Researcher: The target is a protein with a t-SNARE coiled-coil homology domain, and we have a 93-residue minibinder to work from.

Target: MSEVEKTQLDYFRDVTSQLKEMRHYAQNNTETLSAQWLAFDAGEYKHKEFADQINTLLNEQGKLLDNIDATIQNIDIEINHQEQES

Starting design: SAEREKIIAKQLQRIDKSLILAERKVAKGINVENAKELIDLLKTLKAQVEGGDPDAAQATIDEIAKKALLVFPEELANLIKKAFQDKNDELKQ

Computed backbone of the complex, before any changes:
Amino acid sequence: MSEVEKTQLDYFRDVTSQLKEMRHYAQNNTETLSAQWLAFDAGEYKHKEFADQINTLLNEQGKLLDNIDATIQNIDIEINHQEQES
Amino acid sequence: SAEREKIIAKQLQRIDKSLILAERKVAKGINVENAKELIDLLKTLKAQVEGGDPDAAQATIDEIAKKALLVFPEELANLIKKAFQDKNDELKQ
């Protein structure tokens, strides 16, 4: 059990790496959803209800992206704090 | 007229969403110089649309179309161009 702090710090780094990967996919999803929104809002496949539904997904993806960034930053701050103390 | 105001409102919505996308590129450090130039062009277009000047907006849309291909995937850039062009054509009528 004396290894808990070392194992915890390694897990923090693992989670940060996984969140950075999720951030990458969230950015791509935002652009994909924007293209779908434009296709339903303006394009040959114009459909108001679907455009509204995609717009909702686009807004939620943006919120997720912002929250992922904030979480990565908070975990990195704690990692750096524990490394300074050790 | 009421119909013209609806066309302007739709164009402004599309411009605002494109601004959000370009600003995210800058915030993430991706294609920053091209994205900043695209942001400036989008703000110029927004002012032209608010001012009811679709002839001036046409030149700006042409520049946006070229810059968007450098910032976004080709499919998205082409849809942005088409969307802006379609509404600007309606305003010229």
């Amino acid at each position: 059990m004396s290894e808990v702090e070392k194992t915890q710090l390694d897990y923090f780094r693992d989670v940060t790496s996984q969140l950075k990967e999720m951030r990458h996919y969230a950015q791509n999803n935002t652009e994909t959803l924007s293209a779908q929104w434009l296709a339903f809002d303006a394009g040959e496949y114009k459909h108001k209800e679907f455009a509204d539904q995609i717009n909702t997904l686009l807004n939620e993806q943006g919120k997720l992206l912002d929250n992922i960034d904030a979480t990565i930053q908070n975990i990195d701050i704690e990692i750096n704090h524990q490394e300074q103390e050790s | 007229s009421a119909e013209r105001e609806k066309i302007i409102a739709k164009q402004l919505q599309r411009i605002d969403k494109s601004l959000i996308l370009a600003e995210r590129k800058v915030a993430k450090g991706i294609n920053v110089e091209n994205a900043k130039e695209l942001i400036d062009l989008l703000k110029t277009l927004k002012a032209q649309v608010e001012g009811g000047d679709p002839d001036a907006a046409q030149a700006t849309i042409d520049e946006i179309a070229k810059k968007a291909l450098l910032v976004f995937p080709e499919e998205l850039a082409n849809l942005i161009k088409k969307a802006f062009q379609d509404k600007n054509d309606e305003l010229k009528q």

What does the site look like?

Modeller: It is mostly helical. The target offers a hydrophobic patch at W37 and L38, small residues at T30, S34 and A35, and acidic side chains at E31 and D41. The binder meets it with helices 1 and 4. Every structure and outcome here is computed, so nothing said about binding is a measurement.

Researcher: The first round makes the binder substitutions K10Y/L21H. What happens?

Modeller: The pair is predicted to diminish binding sharply. In helix 1, K10 forms a salt bridge with target D41, and L21 rests against target T30 and S34. Tyrosine removes the charge and histidine makes a greasy contact more polar. Either could be costly, but the variant has no reliable placement on the target to inspect.

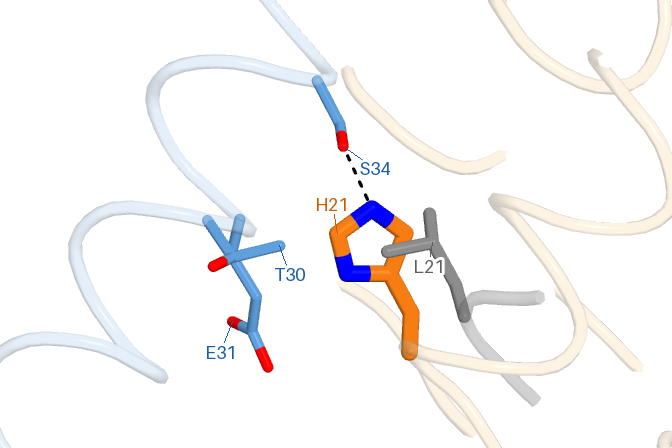
L21H near target T30, E31 and S34, with the old side chain gray, the new one orange and the target's residues blue. The close-ups each come from a single predicted structure, whose polar contacts are dashed; the discussion ignores those that don't recur across predictions.

Researcher: What about F72I/A83D?

Modeller: The predicted effect is strongly negative. Loop residue F72 only grazes target E31, and A83 in helix 4 only grazes target L38, so lost contacts explain little. The variant's position is uncertain. Aspartate may be unwelcome beside a leucine, or the binder's own packing may suffer.

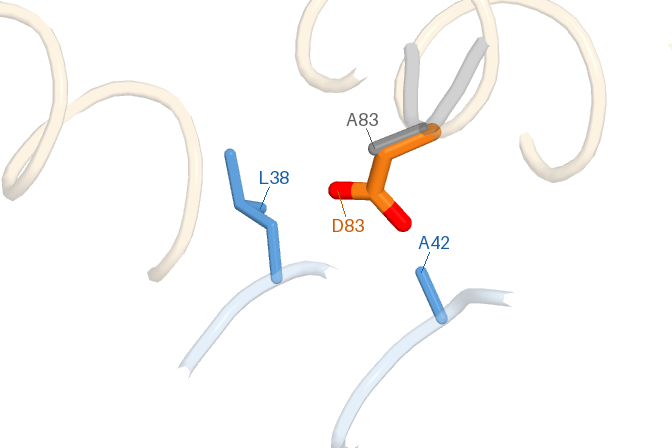
A83D near target L38 and A42, with the variant laid onto the earlier design's pose.

Researcher: And R14Q/L76A?

Modeller: That is predicted to bind worse, with no dependable binding mode. R14 in helix 1 lies against target W37, forms a salt bridge with target D41 and hydrogen-bonds to its backbone. Glutamine is shorter and uncharged. Alanine, meanwhile, removes most of the helix 4 side chain that covers target E31, S34 and A35.

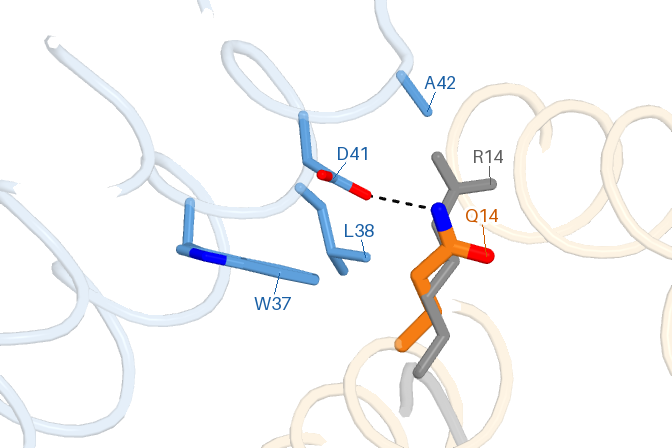
R14Q near target W37, L38, D41 and A42.

Researcher: How does K10E/R14E fare?

Modeller: It is predicted to be very damaging. Both original residues pair with target D41, and glutamates would put negative charge beside that acid. Repulsion is a likely cause, though no clear arrangement emerges to confirm it.

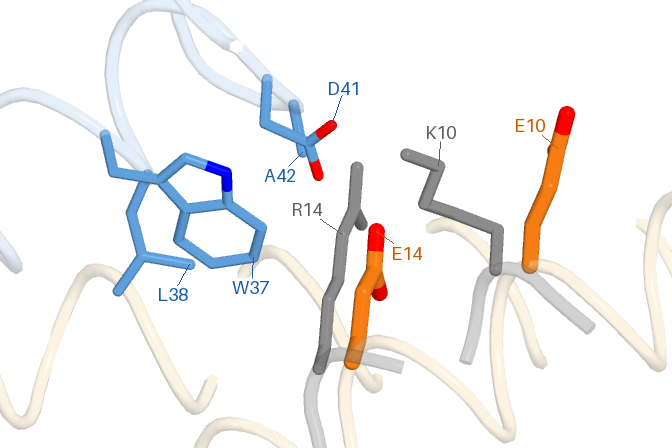
R14E and K10E near target W37, L38, D41 and A42.

Researcher: What does R14M/K17M do?

Modeller: Predicted binding is worse, and the docking is again uncertain. K17 in helix 1 leans on target W37 and hydrogen-bonds to target N55. Methionine keeps a long, flexible chain but lacks the charged tip, which suggests that hydrophobic contact alone is not enough at one or both positions.

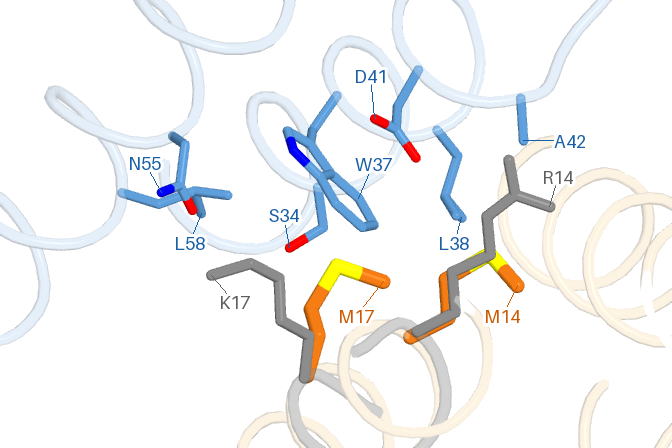
K17M and R14M near target W37, L38, D41, N55 and L58.

Researcher: Next is Q13D/R24N.

Modeller: This is predicted to boost binding, and it becomes the working design. Both sit in helix 1. D13 touches target W37 as glutamine did. Position 24 trades a salt bridge with target D66 for a hydrogen bond to the backbone of target Q27, and the binder shifts.

Binder K17 now reaches target L58, and binder I20 meets target T30. In exchange, binder K28 leaves target Q27, binder L76 leaves target E31 and S34, and binder R14 nears the like charge of target K46. The shorter residue at 24 may let the helix settle better, but neither substitution is tested alone.

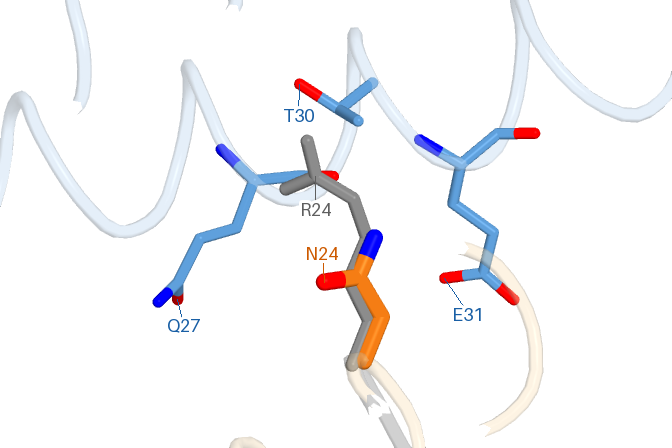
R24N near target Q27, T30 and E31, with the old binder laid onto the new pose.

Researcher: On that background, what about N78D/F84L?

Modeller: The predicted effect is positive, so both join the working design. Neither helix 4 position holds a steady contact with the target, before or after. Elsewhere, binder K17, I20 and N24 gain contact with target L38, S34 and E31 respectively, while binder L76 and L79 lose target A35 and A42. An indirect change in how the helices sit is plausible, but the cause is unclear.

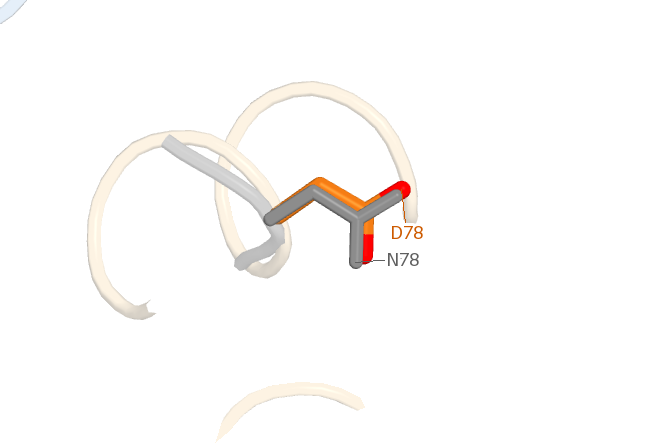
N78D, with no target residue close enough to be drawn.

Researcher: And I20Y/K82I?

Modeller: The variant is predicted to bind worse than the working design. I20 in helix 1 fits against target T30 and S34, whereas the bulkier tyrosine keeps only T30. In helix 4, K82 hydrogen-bonds to the backbone of target A42. Isoleucine's side chain cannot do that and just brushes the residue. Either loss could matter.

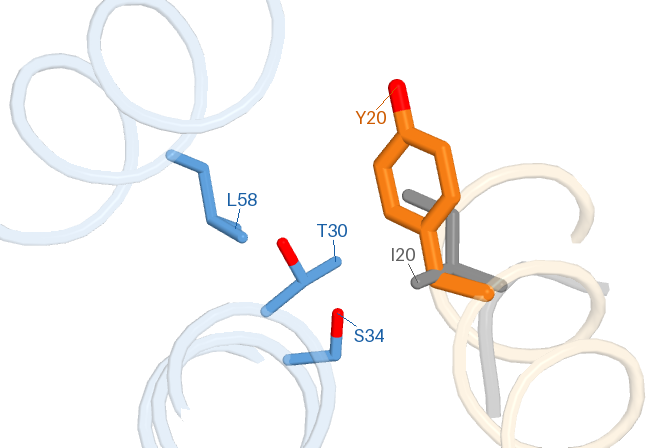
I20Y near target T30, S34 and L58.

Researcher: What comes of D13Y/K17Y?

Modeller: A large drop in predicted binding. Y13 still touches target W37. Y17 keeps target W37, L58 and the hydrogen bond to N55, but contacts S34 instead of L38, and binder I20 loses target S34. The rigid ring may crowd a space that suits a slender lysine.

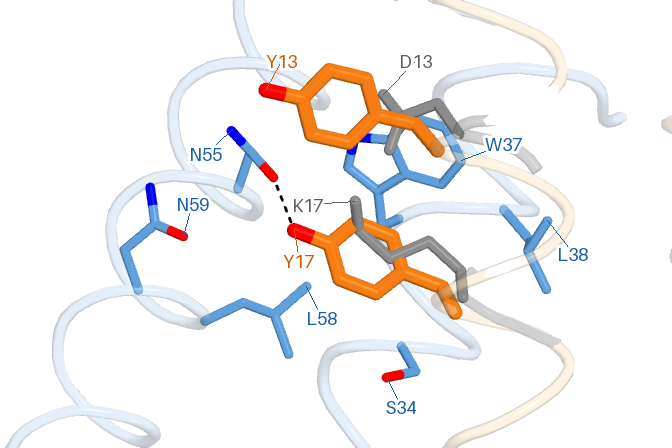
K17Y and D13Y near target S34, W37, L38, N55 and L58.

Researcher: How about A27R/A56G?

Modeller: They are predicted to be advantageous and are carried forward. In helix 1, arginine reaches target Q27, where alanine made no lasting contact. Position 56 in helix 3 stays off the interface. Binder L79 regains target A42, although binder N24 and K28 lose hydrogen bonds to target Q27 and N28. The added reach may help, but the glycine could also contribute.

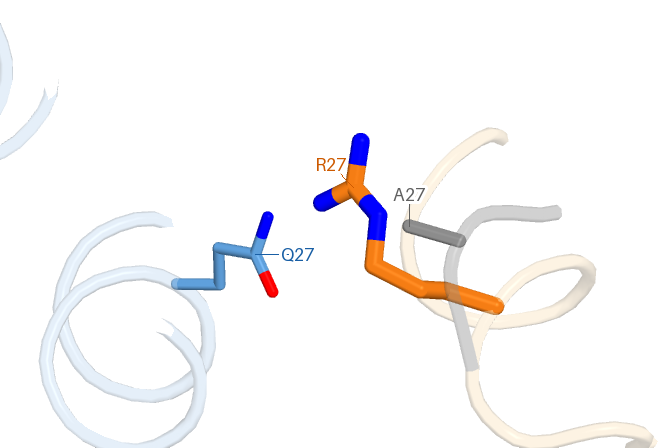
A27R beside target Q27.

Researcher: Then I8K/G51V?

Modeller: That is predicted to be tolerated, with little change, so the working design stays. These positions, in helices 1 and 2, make no persistent target contact in either form. Binder R27 gains a hydrogen bond to target Q27, without evident benefit.

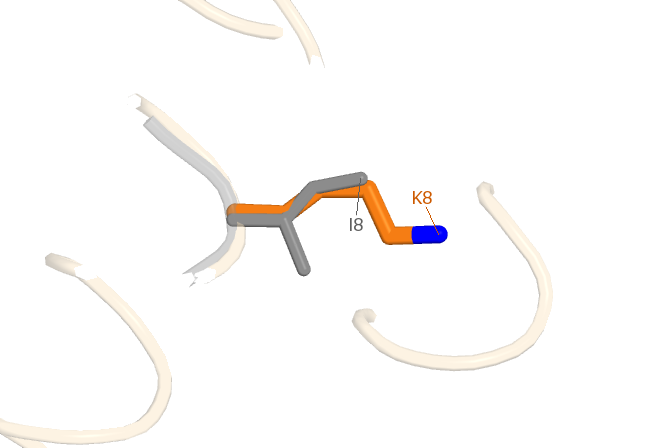
I8K, with no target residue near enough to show.

Researcher: What about K17Y/N24Q?

Modeller: The predicted effect is strongly negative. Q24 keeps asparagine's contact with target E31 and adds hydrogen bonds to target N28 and E31. Y17, however, again lacks lysine's contact with target L38, and binder I20 again loses target S34. The repeated pattern casts suspicion on the tyrosine, and the extra hydrogen bonds do not rescue the pair.

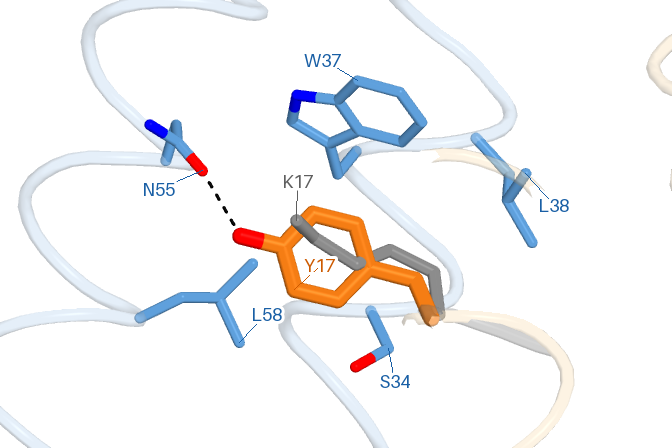
K17Y near target S34, W37, L38, N55 and L58.

Researcher: And R14N/R27T?

Modeller: These are predicted to diminish binding greatly, leaving no trustworthy pose. In the working design, R14 spans target W37, L38 and A42 while holding D41 by both side chain and backbone. Asparagine has neither the length nor the charge for that, and threonine may fall short of target Q27. Every replacement of R14 has fared poorly, though always alongside another substitution.

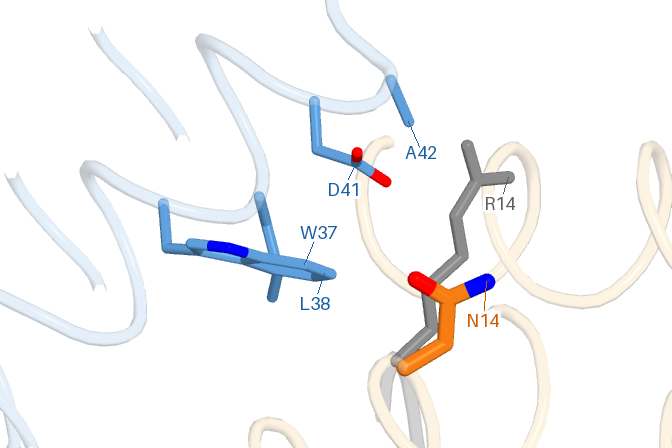
R14N near target W37, L38, D41 and A42.

Researcher: What does A47S/L69P do?

Modeller: Predicted binding is essentially unchanged, and neither is kept. The positions lie in helices 2 and 3, without steady target contacts before or after. Proline often disrupts helices, but no penalty is apparent here.

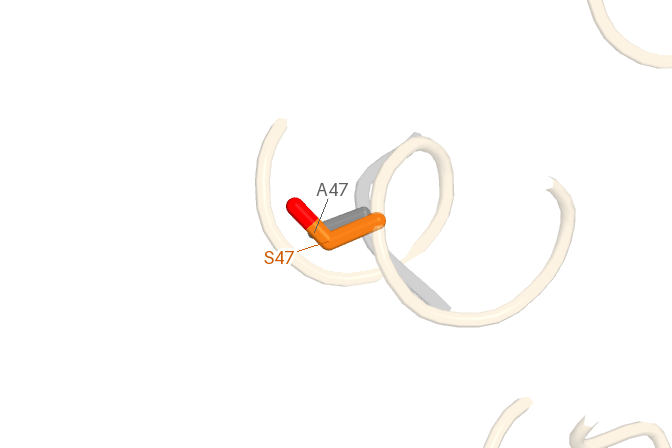
A47S, with no target residue within drawing range.

Researcher: And the combination I8K/L69P?

Modeller: It too is predicted to be tolerated, with no real gain. Both residues remain off the interface, consistent with their earlier rounds, and the working design stands.

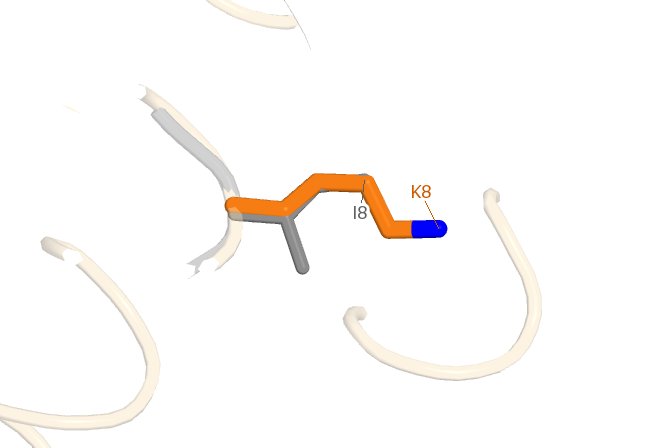
I8K, shown without target residues because none is close enough.

Researcher: How does K17Y/D86E fare?

Modeller: It is predicted to bind worse. In helix 4, the longer E86 forms a salt bridge with target K46 that aspartate did not make. But Y17 once more gives up target L38, and binder I20 loses target S34. The bridge may offset some of the cost, since the drop is smaller than with the other K17Y pairs, but that is not isolated.

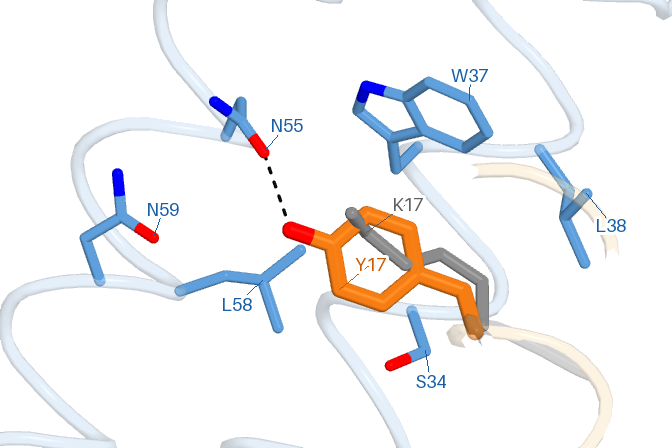
K17Y near target S34, W37, L38, N55, L58 and N59.

Researcher: What about L21A/K82S?

Modeller: The pair is predicted to be highly damaging. L21 covers target E31, S34 and A35, while alanine only skims E31. S82 loses lysine's hydrogen bond to the backbone of target A42, and binder L79 loses that residue too. Binder K28 gains a hydrogen bond to target N28 and binder L76 touches target A35, but these apparently cannot make up for the shortened side chains.

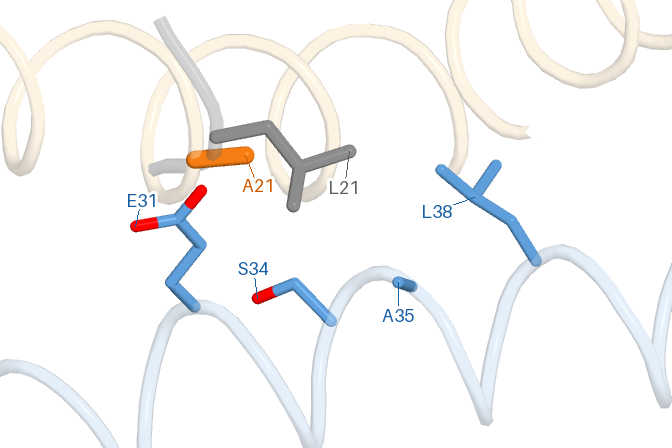
L21A near target E31, S34, A35 and L38.

Researcher: And K17W/K25H?

Modeller: That is predicted to bind far worse, with no well-defined placement. K25 in helix 1 has only a glancing contact with target E31, whereas K17 nestles among target S34, W37, L38 and L58 and bonds to N55. Tryptophan's bulk is the likelier problem, as the tyrosine variants also suggest.

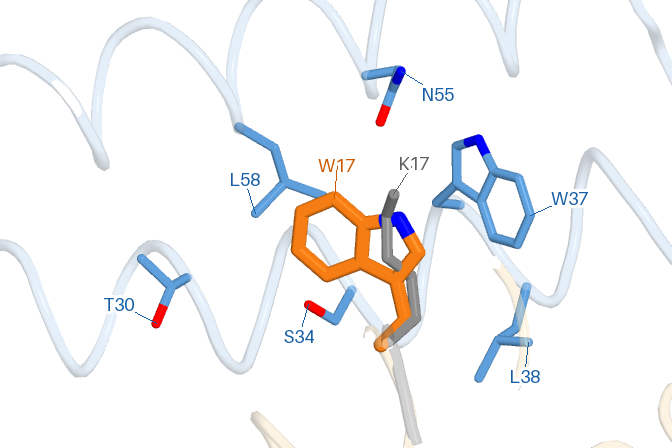
K17W near target S34, W37, L38, N55 and L58, with the variant laid onto the earlier design's pose.

Researcher: Which design comes out best overall?

Modeller: The one carrying Q13D/R24N/A27R/A56G/N78D/F84L. It is predicted to bind far better than the starting design, and its interface is modelled with confidence.

Final design: SAEREKIIAKQLDRIDKSLILAENKVRKGINVENAKELIDLLKTLKAQVEGGDPDGAQATIDEIAKKALLVFPEELADLIKKALQDKNDELKQ

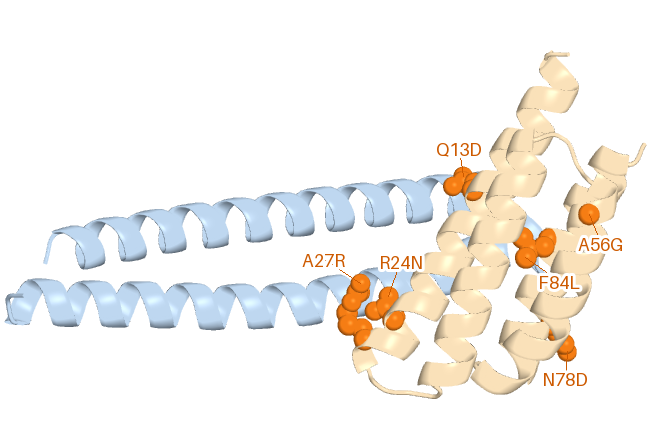
The whole final complex, with the target pale blue, the binder pale orange and the side chains that differ from the start as orange spheres.

Researcher: So what does this target want from a binder?

Modeller: The predictions favor an interface carried mainly by helix 1. Long, positive side chains at binder K10 and R14 pair with target D41, and a flexible lysine at 17 crosses target W37 and L38 to reach N55. Aliphatic residues at binder I20 and L21 cover the surface around target S34. Further along, binder N24 touches target E31, K28 forms a salt bridge with it, and R27 reaches target Q27. From helix 4, L79 adds hydrophobic contact with target L38, A39 and A42, and K82 bonds to the A42 backbone.

The predictions disfavor acids facing target D41, uncharged replacements at binder 14, aromatic rings at 17 or 20, a small or polar residue at 21, and losing the lysine at 82. Because the substitutions come in pairs, the advice is firmest where a pattern recurs, at binder positions 14 and 17.